An antibody Fv against a collagen-like protein from Gracilibacillus

The surface that the binder covered on this collagen-like protein from Gracilibacillus had two characters. One part was a stretch of loop and helix crowded with charged side chains, mostly acidic. The other was a set of strands and connecting loops where small hydrophobic residues lay beside a glutamine and a lysine.

The target sequence, which may be one domain of the protein, was: MKKSQPYLSLPTISTPTMKHMKLPKNVEILTFVTTSDGEKREYDAEDHHLSESIELFDVEEVSYMLLFVNGMLQPSTHYTVAQGKLVFLTDDVPEKNVPIILQMVKVR

The starting Fv was: VH: QVQLQQSGSELVRPGASVKLSCKASGYTFRSSFMHWVKQRPGQGLEWIGTIITNNGFAYYDEKFKNKATLTVDTSSSTAFMQLSSLTSEDSAVYFCTRELSTPRRYLAFAYWGQGTLVTVSA VL: QAVVTQESALTTSPGETVTLTCRSSTGAVTNRHYANWVQEKPDHFFTGLIGDTKKRAPGVPARFSGSLIGHKAALTITGAQTEDESVYFCALEYKDVWVFGGGTKLTVL

Modelled complex:
């Protein structure tokens, strides 16, 4: 019985597998809630309308985030979170008096 | 230590364009907000606009929207401002200045370049 | 459009306390204007001193303090020194647009 391997195969990058898969130990969720004034592009923790104090996560620390403007989910290319600020990257900003809800989720 | 090194002075004719540079060192360039400021004698300081250095998004004072264009090259840690359709009103010293990051906007103009003199002369 | 107004000039002496003010044409200055103070020394040497109304930049001497006084932003120098002779600009933020004051020339004799 001969199972020939007549030449070295090219090195392969392993298919993506979870070599060490663990269930998440913590899910940390931040919900930032504010209302547009029709003019602001940048929002920070002082704009949060709920009673508890918050600090926005750095976008590189989160697993995902969702931004809703007037109940409409926004494409991830339309905004960023940087240096503790939510910043709209579009030419215009949300209309006056519409709700802005950002949810940032860390899964560890 | 943070340093912002700006390009040398420019003498240009009306109607031309100029591109000013601001090379950053001593910090992580991608993680900052950078402002550009105009200084004319007797006119004080004017904020031109801001660029987010991680993605190159820029926004401006209304007065400068059709005058200035802000860009970045992250591989060289350099910010740029192009001024177009130059007139004598554009003769000034132009500064780049770096916002010091935190969860709040507490030091918008923390570190300054040395300035670039632009002279528009017929 | 908002106008930010500062004293054009002030004179003080070494060891004295001096207060520079920063007024908004739109009304009272509040913490939501995020007042910044910047020092200009000769040959366009700019240094940030204060941001977010009262927070000192790293390395800024404790004699510099920021506050809100009488509906204005204020920069107070407690125990002025001869090296504090400079031009001081304030800047206020109006919905992501920054407006500078005209600057105050401080003379220390």
């Amino acid at each position: 019985m001969k199972k020939s391997q007549p030449y070295l195969s090219l090195p392969t990058i392993s298919t993506p597998t979870m070599k060490h898969m663990k269930l998440p130990k913590n899910v940390e969720i931040l919900t930032f809630v504010t209302t547009s004034d029709g003019e602001k592009r940048e929002y920070d923790a002082e704009d949060h309308h709920l009673s508890e104090s918050i600090e926005l996560f750095d976008v590189e620390e989160v697993s995902y985030m969702l931004l809703f403007v007037n109940g409409m989910l926004q494409p991830s290319t339309h905004y960023t979170v940087a240096q503790g600020k939510l910043v709209f990257l579009t030419d215009d900003v949300p209309e006056k008096n519409v709700p802005i809800i950002l949810q940032m989720v860390k899964v560890r | 230590q943070v340093q912002l090194q700006q390009s040398g002075s420019e003498l240009v004719r009306p109607g031309a364009s100029v591109k000013l540079s601001c090379k950053a060192s001593g910090y992580t360039f991608r993680s900052s907000f950078m402002h550009w400021v105009k200084q004319r004698p007797g006119q004080g300081l004017e904020w031109i606009g801001t660029i987010i250095t991680n993605n190159g998004f820029a926004y401006y004072d209304e007065k400068f929207k059709n005058k200035a264009t802000l860009t970045v090259d992250t591989s060289s840690s350099t910010a740029f401002m192009q001024l177009s359709s130059l007139t004598s009103e554009d003769s000034a010293v132009y500064f780049c200045t770096r916002e010091l990051s935190t969860p709040r906007r507490y030091l918008a103009f923390a570190y300054w370049g040395q300035g670039t003199l632009v002279t528009v002369s017929a | 459009q908002a106008v930010v107004t500062q004293e054009s000039a002030l004179t003080t002496s070494p060891g004295e306390t001096v207060t520079l003010t920063c007024r908004s044409s739109t009304g009272a200055v509040t913490n939501r204007h995020y007042a910044n103070w910047v020092q200009e020394k000769p040959d366009h040497f700019f240094t940030g001193l204060i941001g977010d109304t009262k927070k000192r930049a790293p390395g800024v001497p404790a004699r510099f303090s920021g506050s809100l006084i009488g509906h204005k932003a204020a920069l107070t120098i407690t125990g002025a020194q001869t090296e504090d002779e400079s031009v001081y600009f304030c800047a206020l933020e109006y919905k992501d647009v920054w407006v500078f004051g005209g600057g105050t020339k401080l003379t220390v004799l």

Nothing was measured in a laboratory, and every structure and outcome here was computed. Residues are numbered sequentially along each chain, not by an antibody scheme. Binder residues carry the label VH or VL, and each trial changed the incumbent, the best design up to that point.

The first trial changed S to D at VH position 101, in CDR-H3, and ranked about the same as the starting design. The serine had rested against target Q83, and the aspartate formed a hydrogen bond with it. A carboxylate is costly to strip of water, which may have offset the new bond. The serine was kept.

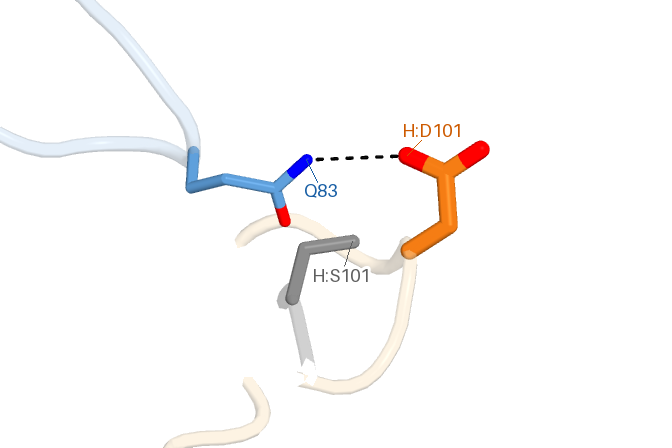
S to D at VH 101 beside target Q83, with the old side chain gray, the new one orange and target residues blue. The close-ups each come from a single predicted structure, whose polar contacts are dashed; a bond that most other predictions lack is treated as absent in the text.

Changing R to G at VH position 105, in the same loop, ranked far worse. The arginine had formed salt bridges with target E42 and D44 while lying against target K85, despite their shared charge. Glycine offered no side chain, and the complex could no longer be modelled with confidence. Lost charge, lost bulk or a looser loop could each have contributed.

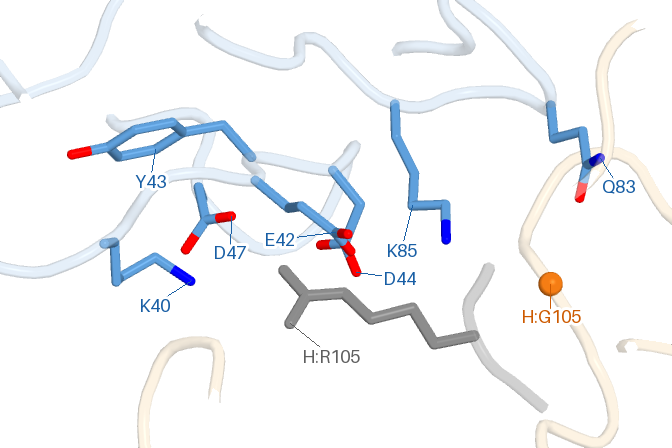
R to G at VH 105, with target E42, D44 and K85.

A trial of S to I at VH position 32, in CDR-H1, left the ranking essentially level. The serine had only grazed target Q83. Isoleucine packed against it, and VH R30 came into contact with target E60. Extra nonpolar surface against a polar side chain apparently added little, and the change was dropped.

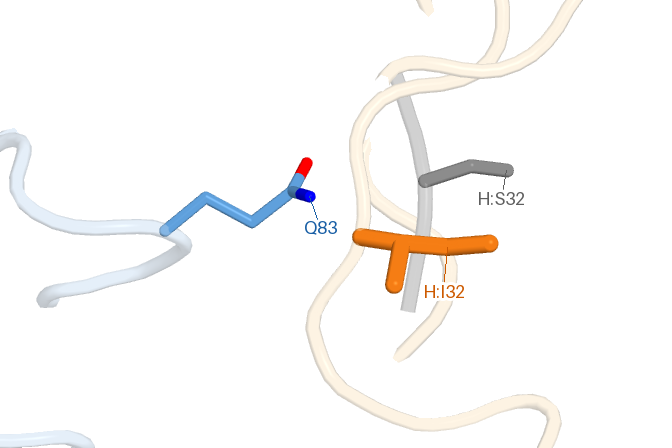
S to I at VH 32, with target Q83.

With F to L at VH position 57, in CDR-H2, the design ranked far worse. The phenylalanine had lain against target R41 and L89, and the variant had no reliable placement on the target. Leucine is also hydrophobic, so the site probably needed the broad, flat ring, which can suit both an arginine and an aliphatic neighbor.

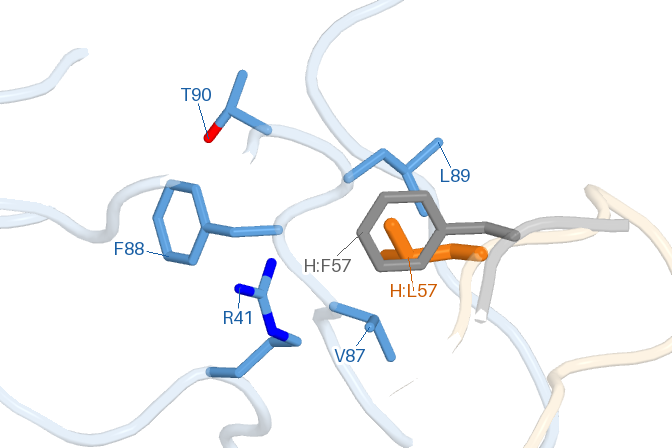
F to L at VH 57, with target R41, V87 and L89.

R to A at VH position 105 ranked far below the incumbent. Alanine could not replace the salt bridges to target E42 and D44, and the binding mode became uncertain. Since alanine restrains the backbone more than glycine does, flexibility alone was unlikely to explain the earlier loss.

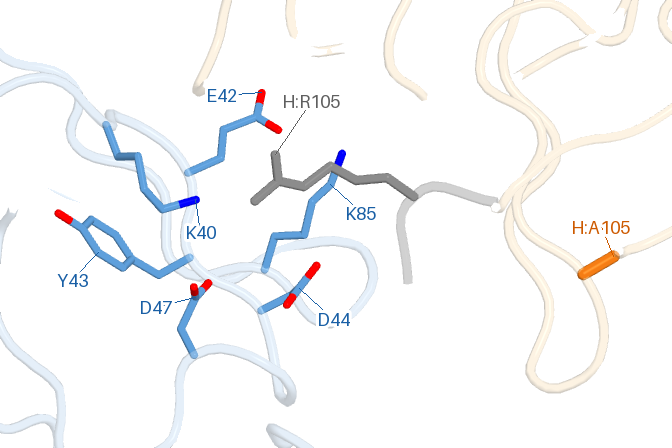
R to A at VH 105, with target E42, D44 and K85.

In CDR-L1, the change of R to E at VL position 32 ranked much worse. The arginine had paired with target D47, packed against target E46 and hydrogen-bonded to its backbone, although it also sat near the positive target K40. No dependable arrangement emerged with glutamate. Repulsion from the acidic helix plausibly outweighed any attraction to the lysine.

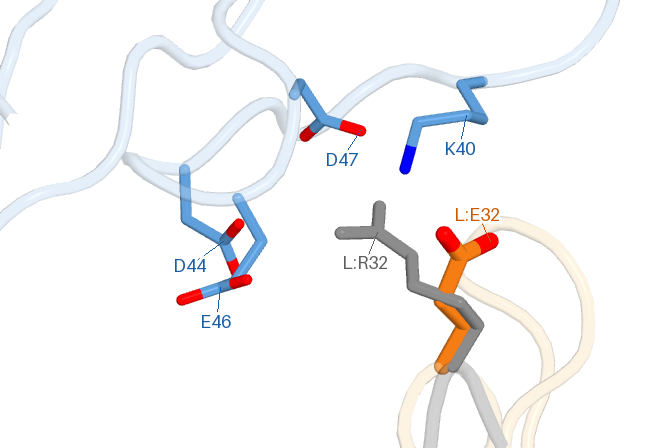
R to E at VL 32, with target K40, D44, E46 and D47.

The trial of R to D at VH position 105 also ranked far worse. It put a negative charge where arginine had bridged target E42 and D44, and the model could not place the binder convincingly. Aspartate might in principle have paired with target K85, but it was short and faced acidic neighbors.

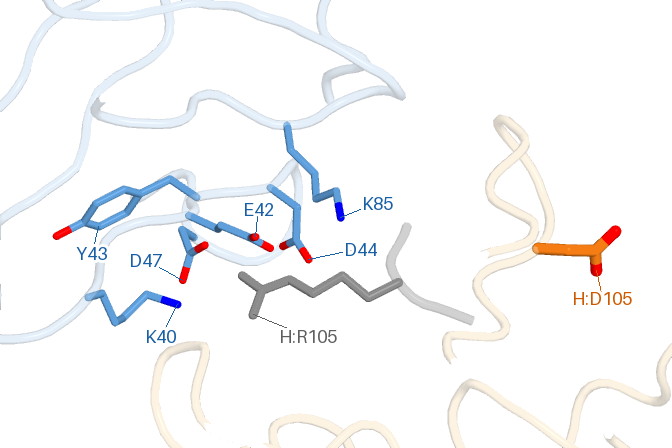
R to D at VH 105, with target E42, D44 and K85.

A far worse ranking followed R to S at VH position 105. A small hydroxyl did not stand in for the arginine's pairing with target E42 and D44, and the complex was again poorly defined. All the replacements tried here lacked both length and positive charge, so the two requirements could not be separated.

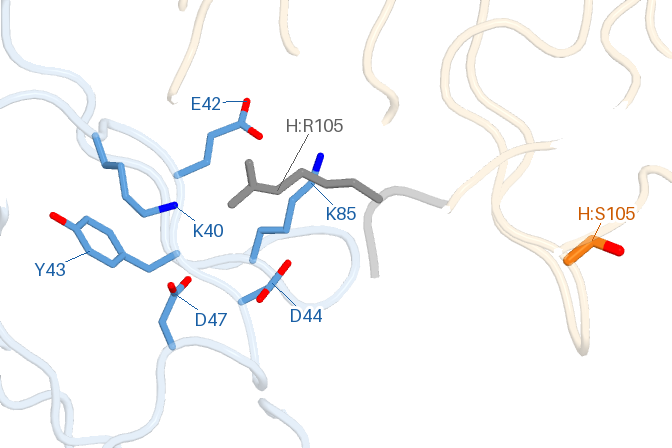
R to S at VH 105, with target E42, D44 and K85.

Y to T at VL position 34, in CDR-L1, ranked far worse than the incumbent. The tyrosine had hydrogen-bonded to target D44, whereas the variant yielded no trustworthy interface. Threonine kept a hydroxyl but held it close to the backbone, probably out of the aspartate's reach.

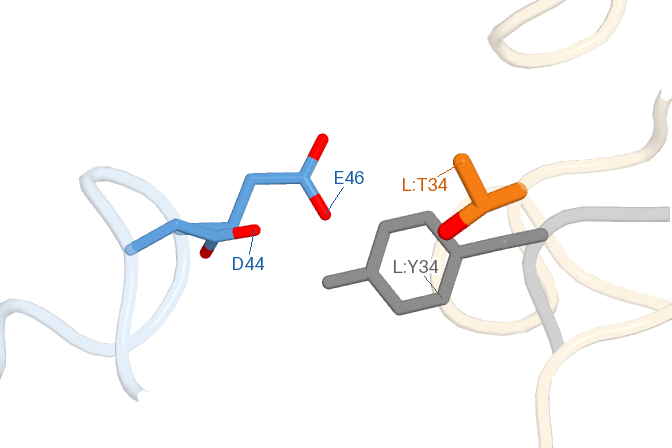
Y to T at VL 34, with target D44 and E46.

The design ranked much worse with I to V at VH position 52, in CDR-H2. The isoleucine had packed against V87 on a target strand, and with valine the docking became unreliable. This was a large effect for the loss of one methylene group. It suggested a close fit, though the contacts alone did not account for its size.

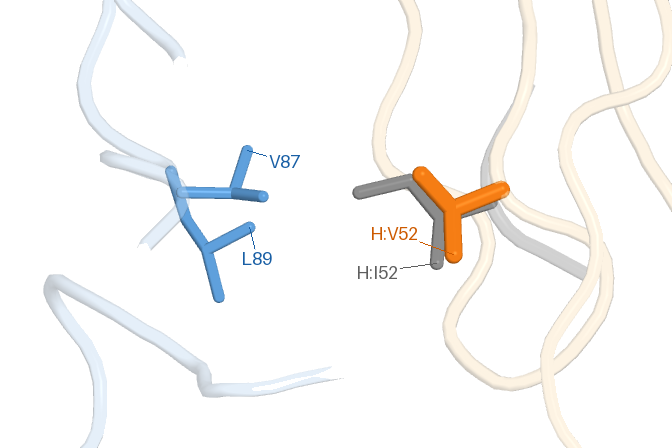
I to V at VH 52, with target V87 and L89.

Changing P to Q at VH position 103, in CDR-H3, ranked far worse. The proline had rested on target E55, and the glutamine variant had no well-defined binding mode. Proline restricts the backbone, so it may have mattered more for shaping the loop than for that contact.

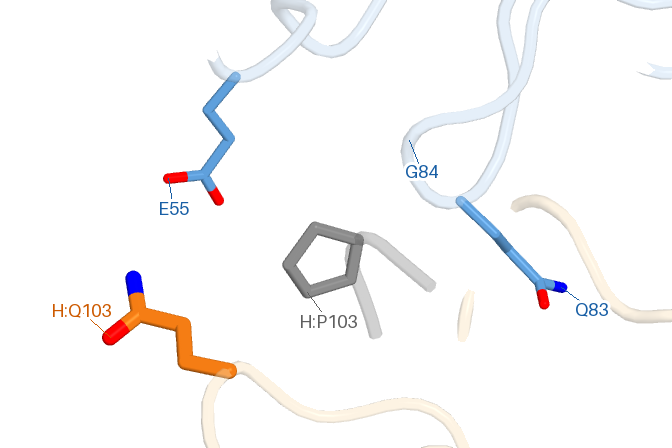
P to Q at VH 103, with target E55 and Q83.

P to L at VH position 103 ranked worse as well, though less severely. Leucine kept a nonpolar side chain where proline had met target E55, but the placement remained doubtful. That both a polar and a nonpolar replacement lost ground was consistent with a need for proline's rigid ring.

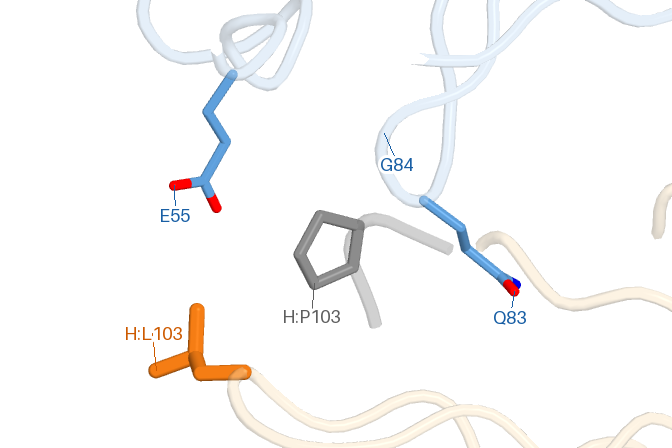
P to L at VH 103, with target E55 and Q83.

The trial of I to F at VH position 52 ranked far worse. The isoleucine's packing on target V87 gave way to a complex that could not be confidently predicted. With a smaller and a larger hydrophobic residue both disfavored, the site seemed to select for shape.

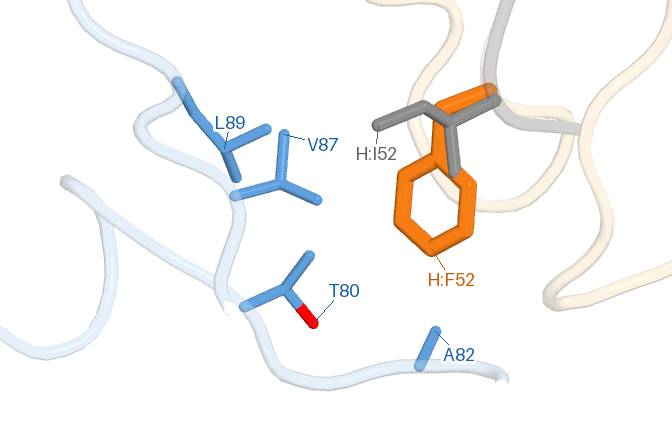
I to F at VH 52, with target T80, A82, V87 and L89.

S to N at VH position 31, in CDR-H1, ranked better and became the incumbent. The serine had made a backbone hydrogen bond to target Q83. Asparagine preserved it and added a hydrogen bond to target E60, while VH N54 gained one to target T80. The longer amide side chain probably helped by reaching a new partner without disturbing the existing bond.

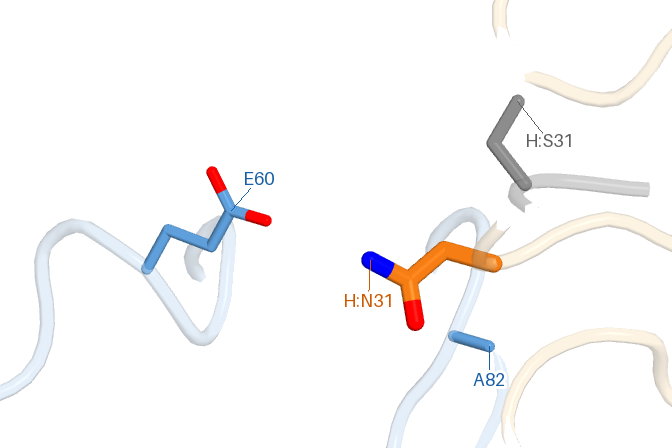
S to N at VH 31, with target E60 and A82.

On that background, N to A at VH position 55, in CDR-H2, ranked better again and was carried forward. The asparagine had made only glancing contact with target T80 and L89, whereas alanine packed against L89. Farther away, VL K95 gained a salt bridge with target E39. A methyl group likely suited the leucine better than a polar amide did.

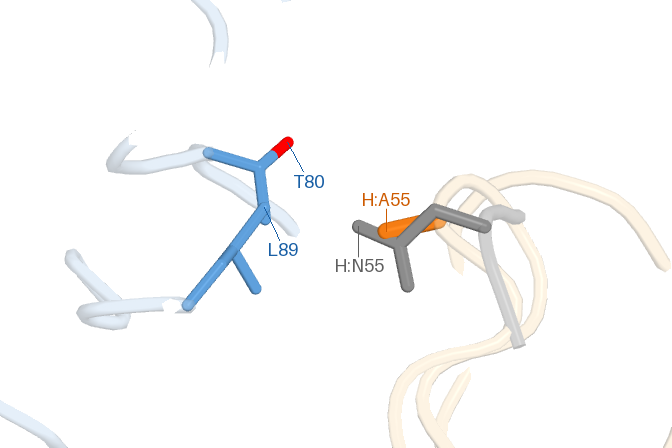
N to A at VH 55, with target T80 and L89.

Y to N at VH position 106, in CDR-H3, ranked about level with the incumbent and was not retained. The tyrosine had packed on target K85 and hydrogen-bonded to it, while the asparagine bonded to the backbone of target Q83. Backbone hydrogen bonds to Q83 were lost from VH N31 and VH S101 but gained from VH F33, and VH N54 bonded to the backbone of target V81. VH P103 left target E55, and VH E99 drew near the like-charged target E42. The gains and losses apparently balanced.

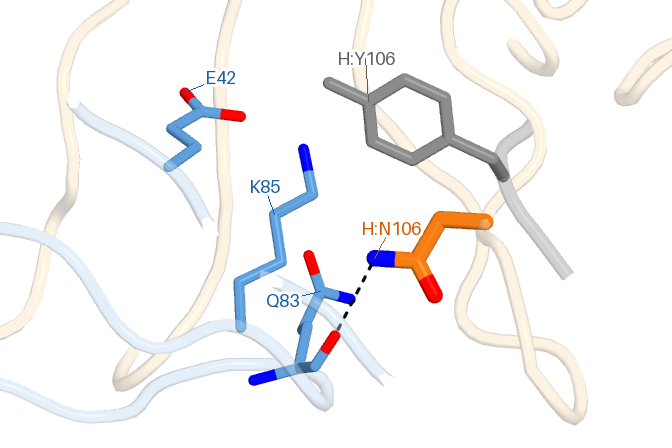
Y to N at VH 106, with target E42, Q83 and K85.

Y to F at VL position 34 ranked worse. The tyrosine had both packed against target D44 and hydrogen-bonded to it, but phenylalanine hardly met it. VL R32 also lost its packing on target E46, and VL K95 its salt bridge with target E39. Taken with the larger loss for threonine, this suggested that the ring supplied bulk and reach while the hydroxyl secured the aspartate.

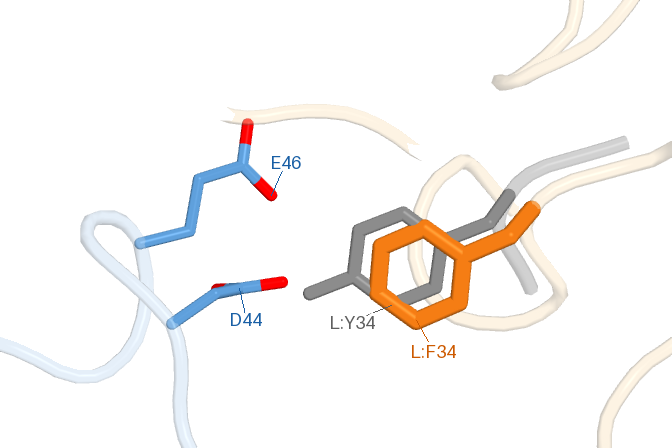
Y to F at VL 34, with target D44 and E46.

With E to K at VL position 93, in CDR-L3, the design ranked better and replaced the incumbent. The glutamate had sat close to target E42, a pairing of like charges, and lysine turned this into a salt bridge. VH R104 also gained a salt bridge with target E55, VL R32 gained one with target D44, and VH I52 added packing on target T80. Together these seemed to outweigh the lysine's nearness to target K85 and the loss of the bridge from VL K95 to target E39.

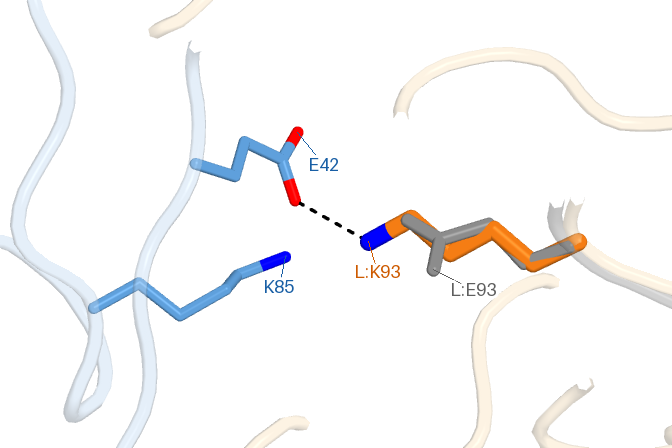
E to K at VL 93, with target E42 and K85.

That design was the best overall. It carried S to N at VH position 31, N to A at VH position 55 and E to K at VL position 93, and it ranked far better than the start, with a confidently predicted interface. Some contacts had shifted along the way. Target E60 now paired with VH R30, and VH N31 packed on target A82. VH R105, though unchanged, no longer showed its original salt bridges, so its role in this design was less clear.

The final sequence was: VH: QVQLQQSGSELVRPGASVKLSCKASGYTFRNSFMHWVKQRPGQGLEWIGTIITNAGFAYYDEKFKNKATLTVDTSSSTAFMQLSSLTSEDSAVYFCTRELSTPRRYLAFAYWGQGTLVTVSA VL: QAVVTQESALTTSPGETVTLTCRSSTGAVTNRHYANWVQEKPDHFFTGLIGDTKKRAPGVPARFSGSLIGHKAALTITGAQTEDESVYFCALKYKDVWVFGGGTKLTVL

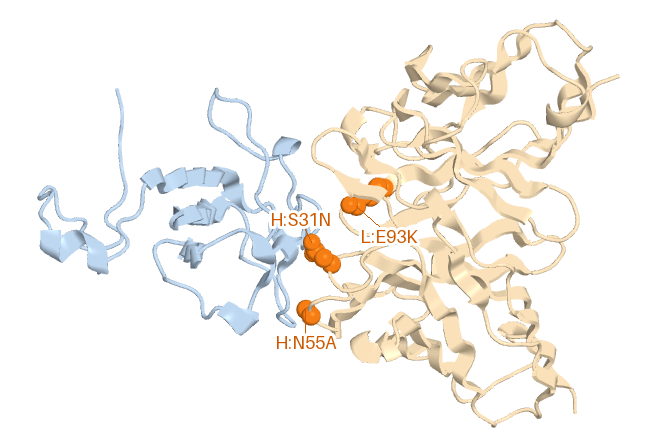
The whole final complex, with the target pale blue, the binder pale orange and side chains that differ from the start as orange spheres.

Across the acidic stretch from target E42 to D47, the predictions favored long, positive side chains: arginine at VL 32, lysine at VL 93 and, at least in the starting design, arginine at VH 105. They also favored tyrosine at VL 34, with its hydroxyl on target D44. Around target V87 and L89 they preferred closely fitted nonpolar residues, namely isoleucine at VH 52, alanine at VH 55 and phenylalanine at VH 57. Asparagine suited the polar surroundings of VH 31, and proline was preferred at VH 103. VH 32, 101 and 106 tolerated the replacements tried, while VH F33, Y59 and E99 and VL K95 and D96 made persistent contacts but went untested. The predictions argued against acidic or short replacements facing the acidic stretch, against replacing the CDR-H3 proline, and against assuming that one hydrophobic side chain could stand in for another.